# Changing a minibinder against a DUF1934 protein

The target was a DUF1934 domain-containing protein from Veillonellaceae.

Target sequence: MLKPVVVKIHSIQQDEIGKKTEFELVSTGTAHVQGDTQYIRYDERMMSEMDGVNTLVKVFPDQSISLVRTGKIHQHHDFRKGQEEDSIYALEDGDFQLHTKVYECQVDMQDGIGTIHLEYNLSLEGMFYNYTKLTITVQEDRA

Starting binder sequence: EEIVRINPEELLERMKMMRKALKEYIKLRKEKKEGKVSEEDYEKKRSEIRKRMNEAQGALKFPGFSLPASLN

Backbone model:
């Protein structure tokens, strides 16, 4: 049974010289559980202009998650504490190599409700680097 | 210590800046590979693009990451 939820995303990003940027986004979506996996779906609320991107967060019992984006973009990525990965970021006009290292992936989620905390580094071919602290909070959307 | 809080409209603008900078970088890489730009000019242009990418940070969407991995 799909449960309506509010998804709050809080991000603090730090660039290579230590400058910090913070934003918060609030979206609505749905949550459900199938077996031991929790599924949270929401639309990217910044899409007033260009993005029809739907995001699915899969939450596993082992303190790991998967992110799947569909629509204008198709992406799949796994997050687990200690994971380090090289991946390809593909645009219509060309590809980039990304390097990612996950320092924290803490999941406190039950029945599709709770919090996820991530900390990770991201770099793109030496062109830029950032460090991100991310909190995803999922609450029931009660009318 | 200074933290800059950005709103959704500014976040969208930074996404546009980042996408444009990424396209410029792809073009520059191609020109370098084809021998159409000197090493000196390549490094100068690369540095200018890198500066714009850093100004756009906080708005980047990347494969396999939620919006807050760059925009979440």
């Amino acid at each position: 049974m799909l449960k309506p939820v509010v998804v709050k995303i809080h991000s603090i990003q730090q660039d290579e010289i230590g400058k910090k940027t913070e934003f918060e986004l609030v979206s609505t979506g749905t949550a459900h559980v199938q077996g031991d996996t929790q599924y949270i779906r929401y639309d990217e609320r910044m899409m007033s202009e260009m993005d029809g991107v739907n995001t699915l967060v899969k939450v596993f019992p082992d303190q790991s998650i998967s992110l799947v984006r569909t629509g204008k973009i198709h992406q799949h990525h796994d997050f687990r504490k200690g994971q380090e990965e090289d991946s390809i970021y593909a645009l219509e006009d060309g590809d980039f190599q990304l390097h990612t290292k996950v320092y924290e992936c803490q999941v406190d989620m039950q029945d599709g409700i709770g919090t996820i905390h991530l900390e990770y580094n991201l770099s793109l071919e030496g062109m830029f680097y950032n460090y991100t602290k991310l909190t995803i909070t999922v609450q029931e959307d009660r009318a | 210590e200074e933290i800059v809080r950005i709103n959704p409209e500014e976040l969208l603008e930074r996404m546009k800046m980042m996408r444009k900078a990424l396209k410029e970088y792809i073009k520059l890489r191609k020109e370098k590979k084809e021998g159409k730009v000197s090493e000196e000019d390549y490094e100068k242009k690369r540095s200018e693009i890198r500066k714009r990418m850093n100004e756009a940070q906080g708005a980047l969407k990347f494969p396999g990451f939620s919006l807050p991995a760059s925009l979440n």

All structures and binding effects described here came from computation rather than measurement.

1. The first variant put leucine in place of Phe65 and glutamine in place of Pro68, both in binder loops. Phe65 had grazed the target's Leu67, Arg69 and Gln75, while Pro68 had no lasting contact. The pair was predicted to be tolerated, and the starting design remained the running best. The binder shifted and Leu65 settled against target Tyr89, apparently without net benefit.

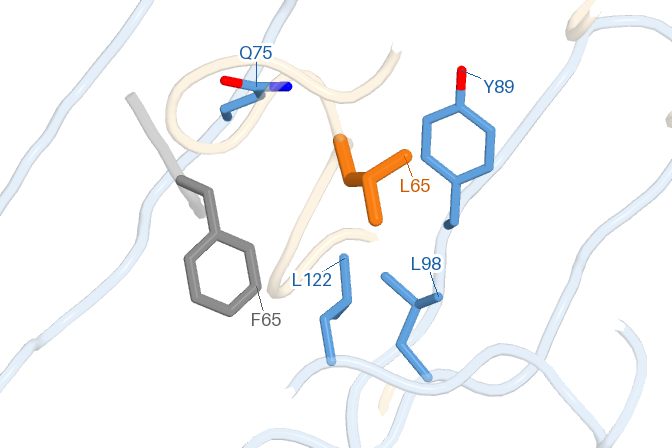
Leucine in place of Phe65 near target Gln75 and Tyr89, with the old binder overlaid on the new pose: old side chain gray, new one orange, target residues blue. Dashes in these pictures mark polar contacts in a single prediction; the text goes by what most predictions agree on, which may be fewer bonds.

2. Next came tyrosine in place of Arg14, arginine in place of Lys61 and lysine in place of Ser70. Only Arg14, on the first helix, had reached the target, brushing its Thr21. Computed binding held steady, so nothing was kept. In a shifted pose, Arg61 formed a salt bridge with target Glu44 but also approached target Arg69, whose like charge may have offset the attraction.

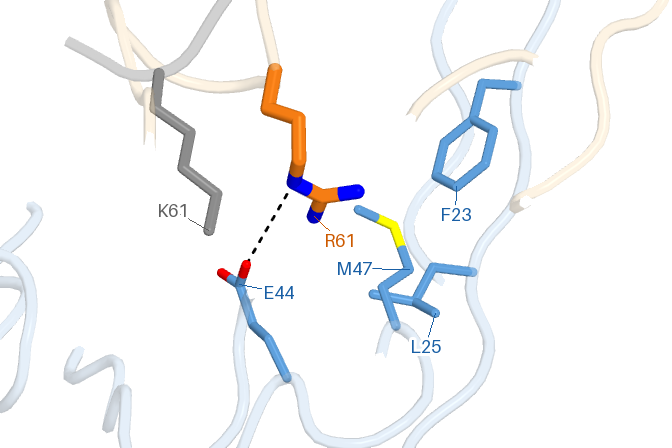
Arginine in place of Lys61 near target Glu44 and Met47, with the old binder overlaid on the new pose.

3. This variant had isoleucine in place of Leu11 and histidine in place of Phe65. Leu11, on the first helix, had rested on the target's Phe23 and Leu25, and Phe65 was only loosely engaged. Predicted affinity stayed level and the running best stood. Ile11 lay against target Met47 instead, plausibly an even trade of hydrophobic partners, while His65 just skimmed target Arg69.

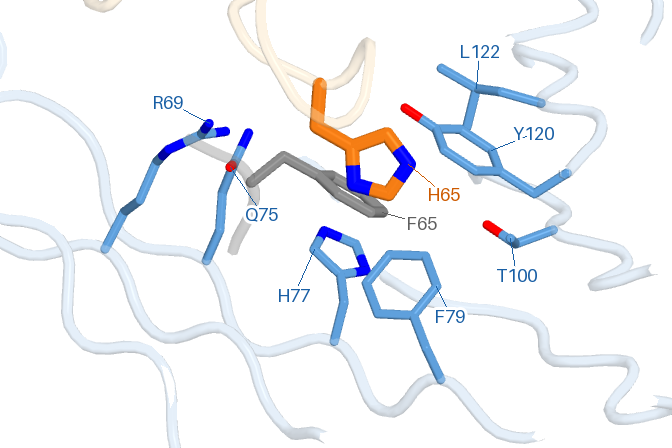
Histidine in place of Phe65 near target Arg69, Gln75 and His77, with the old binder overlaid on the new pose.

4. The changes were aspartate in place of Glu1, lysine in place of Ile6 and phenylalanine in place of Arg50. Glu1 had paired with target Lys20. Ile6, in the binder's strand, had covered target Thr21 and Phe23 and hydrogen-bonded to Glu22, backbone to backbone. Arg50, on the second helix, had bridged to target Glu16, bonded to the Gly126 and Met127 backbone and leaned on Met127. Computed binding went down, and the set was dropped. The pose moved, Asp1 lost its partner, Lys6 lost the strand pairing and Phe50 kept only packing, against target Glu125 and Met127. Any of these losses could have contributed.

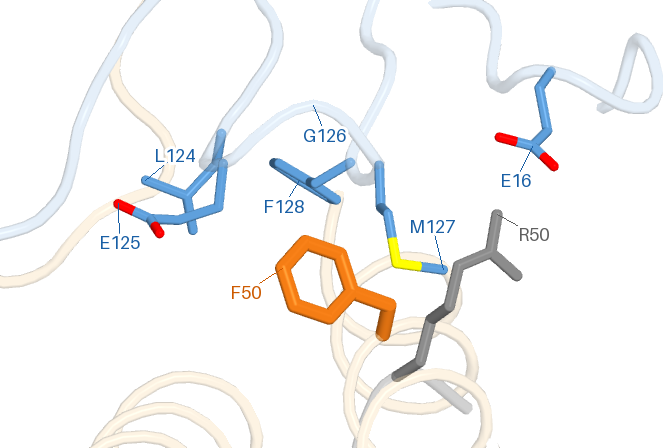
Phenylalanine in place of Arg50, with target Glu16, Glu125 and Met127.

5. Valine went in place of both Gly64 and Ser66. These binder loop residues had made only glancing contacts, Gly64 with target Leu67, Gln75 and His77, and Ser66 with target Arg69. The changes were predicted to be tolerated but were not adopted. Val64 nestled against target Gln75, His77 and Leu98 and made a backbone hydrogen bond to Gln75, though the added contact brought no evident reward.

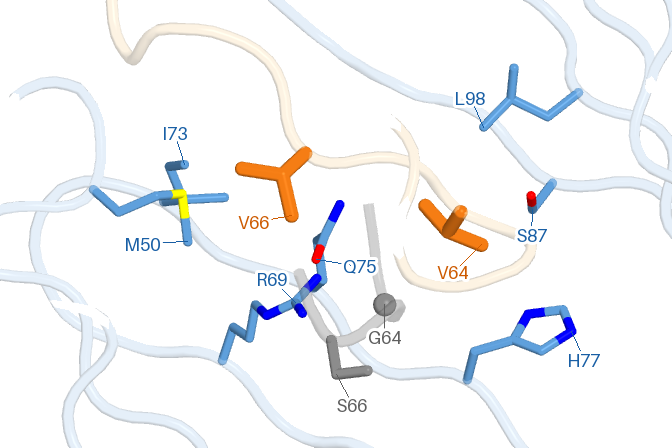
Valine in place of Gly64 and Ser66 near target Arg69, Gln75 and His77, with the old binder overlaid on the new pose.

6. Histidine was tried in place of both Lys16 and Gln57. Lys16 had no regular partner. Gln57, just past the second helix, had lain against target Asp15 and Phe128 and hydrogen-bonded to Asn130 and the Tyr129 backbone. Predicted affinity neither rose nor fell, leaving the running best unchanged. His57 kept the bond to target Asn130 and added bonds to the Gln14 and Asp15 backbone, suggesting that another polar side chain could serve here.

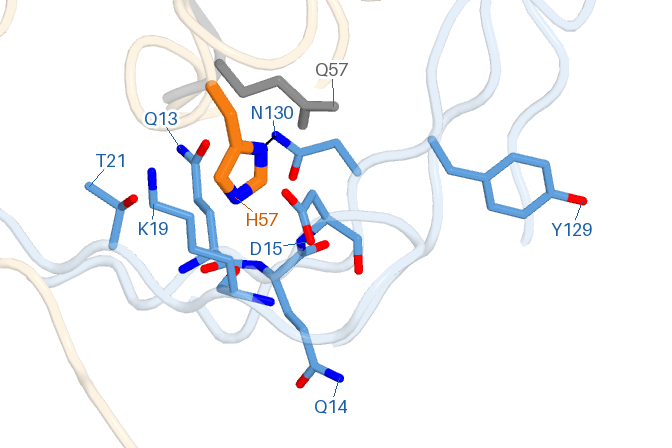
Histidine in place of Gln57, with target Gln14, Asp15 and Asn130.

7. Here the binder carried asparagine in place of Gln57, the partner of target Asn130, and leucine in place of Pro63, which had brushed target Gln75 and His77. The pair was expected neither to help nor to hurt, and was set aside. As the pose shifted, Leu63 made a backbone hydrogen bond to target Tyr120. The shorter Asn57 held only the bond to Asn130, which may have been enough.

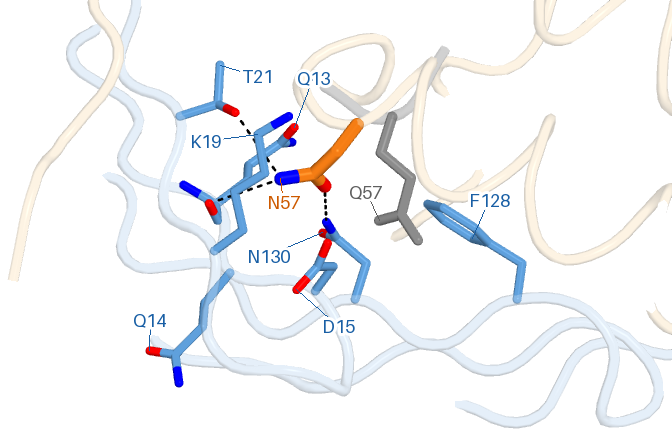
Asparagine in place of Gln57, with target Asp15, Phe128 and Asn130.

8. Tyrosine was put in place of both Arg5 and Met53. Arg5, in the strand, had formed a salt bridge with target Glu22, and Met53, on the second helix, had pressed against target Met127 and Phe128. The combination was predicted to be severely damaging and was discarded. No reliable complex emerged. Losing the charge pair or crowding a snug hydrophobic site with a rigid ring could each have been responsible.

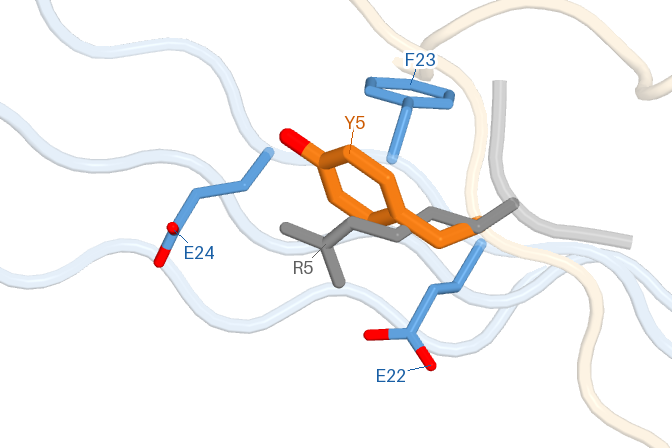
Tyrosine in place of Arg5, with target Glu22, Phe23 and Glu24.

9. This variant combined valine in place of Leu22, arginine in place of Asn54 and aspartate in place of Ala69. Leu22, on the first helix, had sat on target Phe96 and Leu124. Asn54, on the second, had grazed target Glu16 and Phe128, and Ala69 was free of the target. Predicted affinity rose, making this the running best. In the adjusted pose, Val22 stayed on Phe96, Arg54 formed a salt bridge with Glu16 and Asp69 skimmed target Leu91 and Glu92. Binder Arg29 also paired with target Asp95. Better charge matching may have helped, although no change was tested alone.

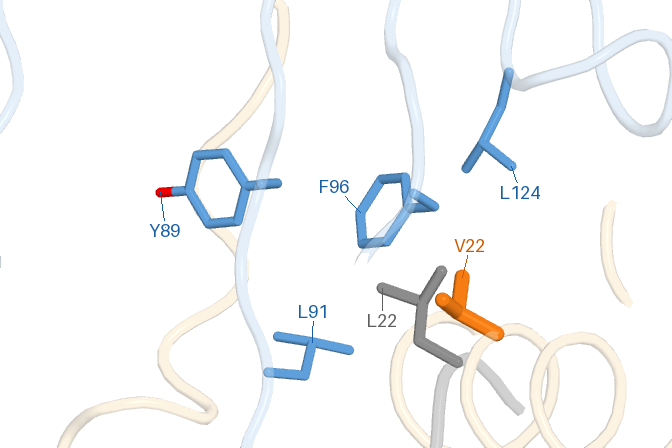
Valine in place of Leu22, with target Leu91, Phe96 and Leu124.

10. Leucine went in place of Ile6, and tryptophan in place of Tyr25. Ile6 had packed against target Thr21 and Phe23 while pairing with the Glu22 backbone. Tyr25, on the first helix, had hydrogen-bonded to target Glu125 and lain against it and Met127. Computed binding was essentially unchanged, and neither change was taken up. Leu6 kept the strand pairing without the packing. Trp25, whose ring can also donate a hydrogen bond, preserved that link to Glu125 and the Met127 contact.

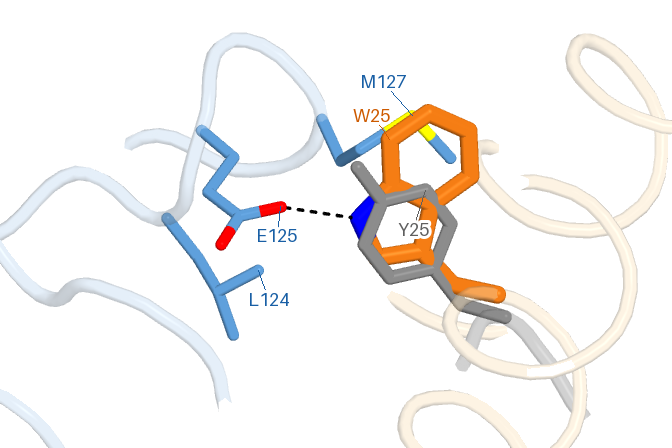
Tryptophan in place of Tyr25, with target Leu124, Glu125 and Met127.

11. The next pair was isoleucine in place of Arg19, which had no stable target contact, and proline in place of Met53, which sat on target Met127 and Phe128. Predicted affinity fell sharply, so the running best stayed. The binder could not be placed with confidence. Proline tends to break helices, so it may have distorted the second helix as well as removing methionine's packing.

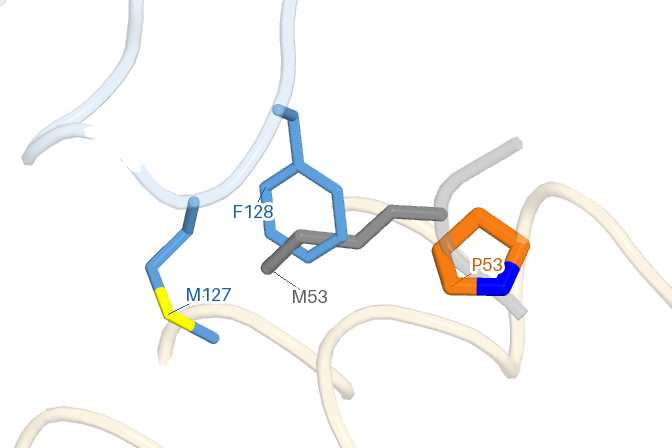
Proline in place of Met53, with target Met127 and Phe128.

12. This variant put lysine in place of both Tyr25 and Pro63, and serine in place of Met53. Tyr25 had engaged target Glu125 and Met127, Met53 had covered target Met127 and Phe128, and Pro63 now rested on target Leu67 and Phe79. The set was expected to hurt badly and was rejected. No dependable binding arrangement appeared, probably because polar side chains had replaced so much hydrophobic surface at once.

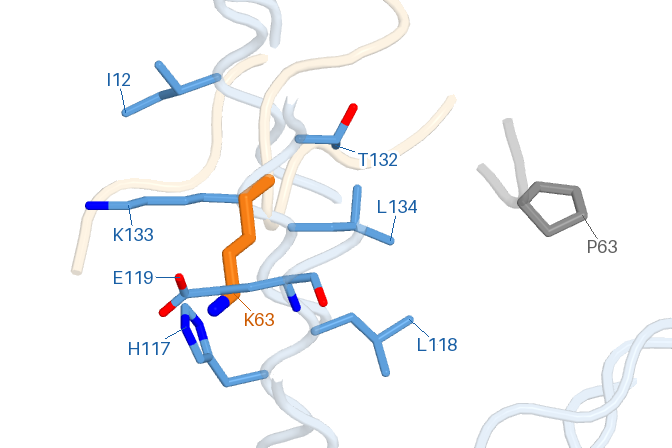
Lysine in place of Pro63 near target His117, Glu119 and Leu134, with the variant overlaid on the earlier design's pose.

13. Valine was tried in place of Leu60, with methionine in place of Pro68. In the binder's loop, Leu60 had lain against target Leu122 and Phe128, while Pro68 only brushed target Ile73. Both changes together were predicted to be tolerated, without displacing the running best. The smaller Val60 gave up Phe128 but kept Leu122 and made a backbone hydrogen bond to target Gln13, which perhaps compensated. Met68 found no partner.

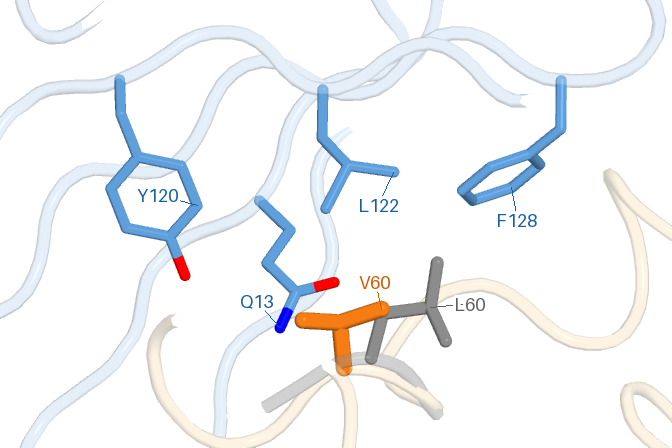
Valine in place of Leu60, with target Gln13, Leu122 and Phe128.

14. The changes here were lysine in place of Arg50 and phenylalanine in place of Leu60. Arg50 had bridged to target Glu16 and leaned on Met127, and Leu60 had touched target Leu122 and Phe128. This pair was predicted to be advantageous and was carried forward. Lys50 kept Met127 but lost the salt bridge. Phe60 reached target Leu98 in addition to Leu122 and Phe128, and its backbone bonded to target Gln13. Fuller coverage of that hydrophobic patch was a plausible reason, though the two changes were not separated.

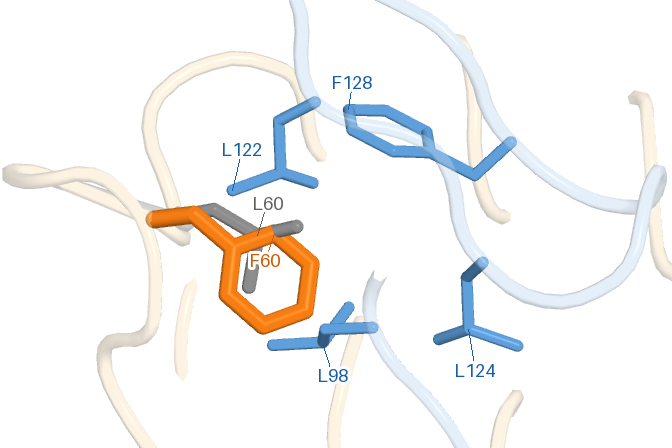
Phenylalanine in place of Leu60, with target Leu98, Leu122 and Phe128.

15. Tryptophan was again put in place of Tyr25, now with valine in place of Leu71. Tyr25 had packed against target Leu124, Glu125 and Met127 and hydrogen-bonded to Glu125. Leu71, near the binder's end, had grazed target Glu49. Computed binding went up, giving a new running best. Trp25 retained the Glu125 bond and Met127 contact, Val71 remained peripheral, and binder Gln57 regained its bond to target Asn130. These contacts did not clearly explain the gain, particularly as the same tryptophan had brought none in variant 10.

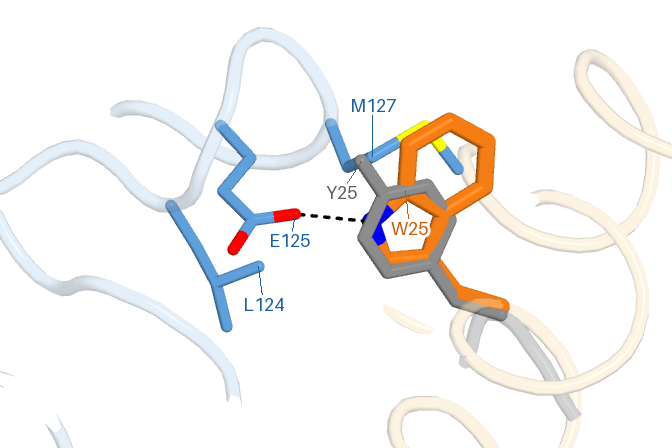
Tryptophan in place of Tyr25, with target Leu124, Glu125 and Met127.

16. This variant had tyrosine in place of Arg29, isoleucine in place of Lys50 and glutamate in place of Arg54. Arg29, on the first helix, had paired with target Glu125 and bonded to the Asp95 backbone. Lys50 had rested on target Met127, and Arg54 on target Ile17. Computed binding dropped steeply, and the changes were abandoned. No trustworthy pose was found. Stripping positive charge and adding negative charge probably suited the target's nearby acidic loops poorly.

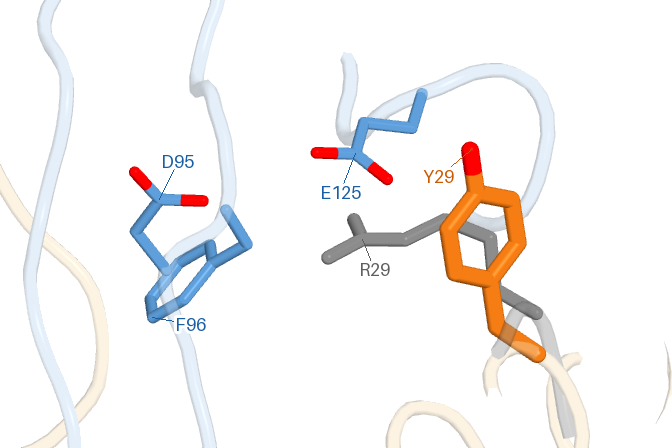
Tyrosine in place of Arg29 near target Asp95, Phe96 and Glu125, with the variant overlaid on the earlier design's pose.

17. Tyrosine went in place of both Leu12 and Phe60. Leu12, on the first helix, had touched target Met47 and Glu49. Phe60 had lain among target Leu98, Leu122, Leu124 and Phe128, its backbone bonded to Gln13. The variant was expected to hurt and was not retained. Tyr12 kept only Met47, while Tyr60 left its patch for target Phe23, Leu25, Glu44 and Met47. Its hydroxyl may have been unwelcome in a site that had accepted leucine, valine and phenylalanine.

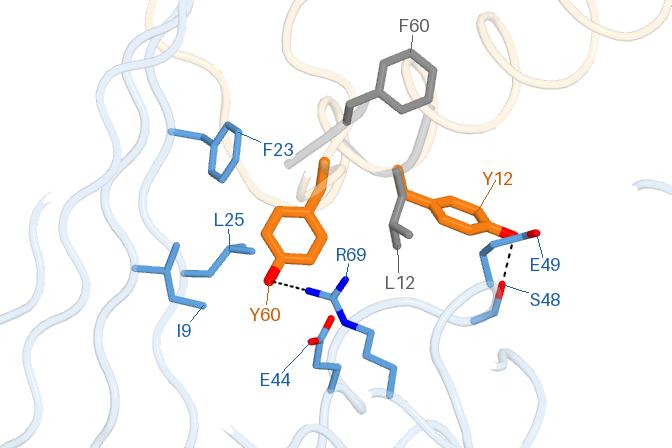
Tyrosine in place of Phe60 and Leu12 near target Phe23, Glu44 and Glu49, with the old binder overlaid on the new pose.

18. Leucine was put in place of both Ile26 and Met53, and histidine in place of Arg54. These helix residues had contacted the target at Gly94, at Met127 and Phe128, and at Ile17, respectively. Predicted affinity fell a long way, and the running best held. Yet Leu26 spread onto target Leu91, Asp93 and Phe96, Leu53 kept methionine's partners, and His54 bonded to target Glu16. Elsewhere, hydrogen bonds from binder Trp25 and Gln57 disappeared, as did binder Met18's contact with target Phe128, but the contacts did not readily account for so large a drop.

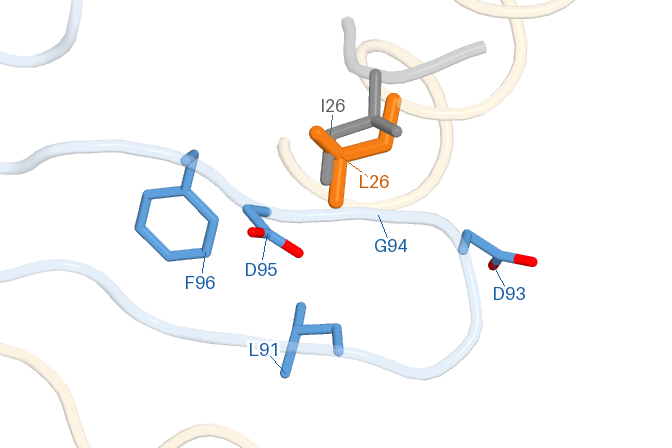
Leucine in place of Ile26, with target Leu91, Asp93, Gly94 and Phe96.

19. This variant put alanine in place of Gln57 and arginine in place of Phe62. Gln57 had hydrogen-bonded to target Thr21 and Asn130 and to the backbone of Gln13, Asp15 and Lys19. Phe62, in the same binder loop, had nestled against target Ile9, Leu67 and Leu134. The pair was predicted to be highly damaging and was not kept. The binder shifted, Ala57 touched only target Phe128, and Arg62 had no lasting contact. Alanine's side chain cannot hydrogen-bond and arginine is ill suited to an oily pocket, so both probably contributed.

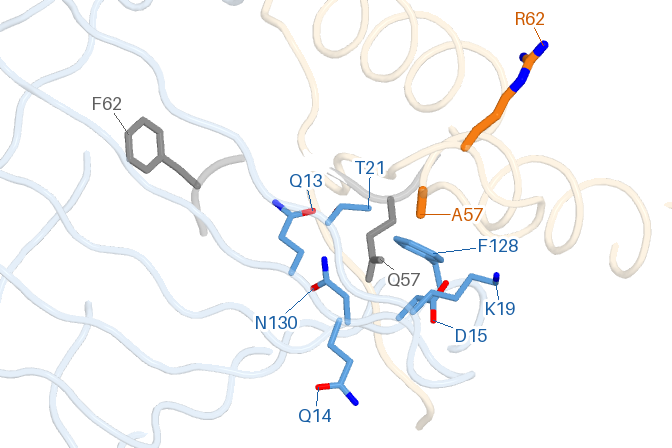
Alanine in place of Gln57 and arginine in place of Phe62, with target Gln13, Asp15, Thr21 and Asn130.

The best design overall was variant 15, which accumulated Val22, Trp25, Lys50, Arg54, Phe60, Asp69 and Val71. Its predicted binding was far better than that of the starting design, and its interface was modelled with confidence.

Final binder sequence: EEIVRINPEELLERMKMMRKAVKEWIKLRKEKKEGKVSEEDYEKKRSEIKKRMREAQGAFKFPGFSLPDSVN

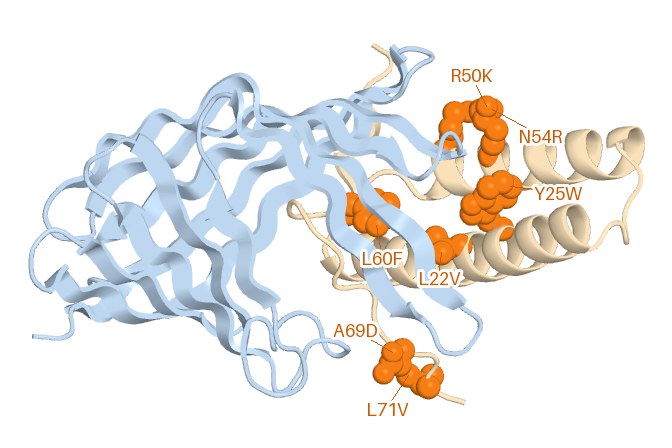
The whole final complex, with the target pale blue, the binder pale orange and side chains that differ from the start as orange spheres.

So what did this target want? The predictions favored a binder strand paired with target Lys20 and Glu22, with Arg5 supplying a salt bridge and a hydrophobic residue at position 6. They also favored nonpolar cover for the target's hydrophobic patches: Leu11 and Leu12 around target Met47, Val22 on target Phe96, and Trp25, Ile49 and Met53 around target Met127. Every variant that replaced Met53 was predicted to be far worse, though each carried other changes too.

In the binder's loop, the predictions favored phenylalanine at position 60 against target Leu98, Leu122, Leu124 and Phe128, a hydrophobic residue at 62, and a hydrogen-bonding side chain at 57 near target Asn130. Positive charge at binder positions 29, 50 and 54 appeared to suit the acidic surroundings, while positions 64 to 66 and 68 accepted changes with little computed effect. The things to avoid, judging from changes made in combination, were proline in the second helix, charges or hydroxyls in the hydrophobic sites, and loss of the positive charges facing the target's acidic loops.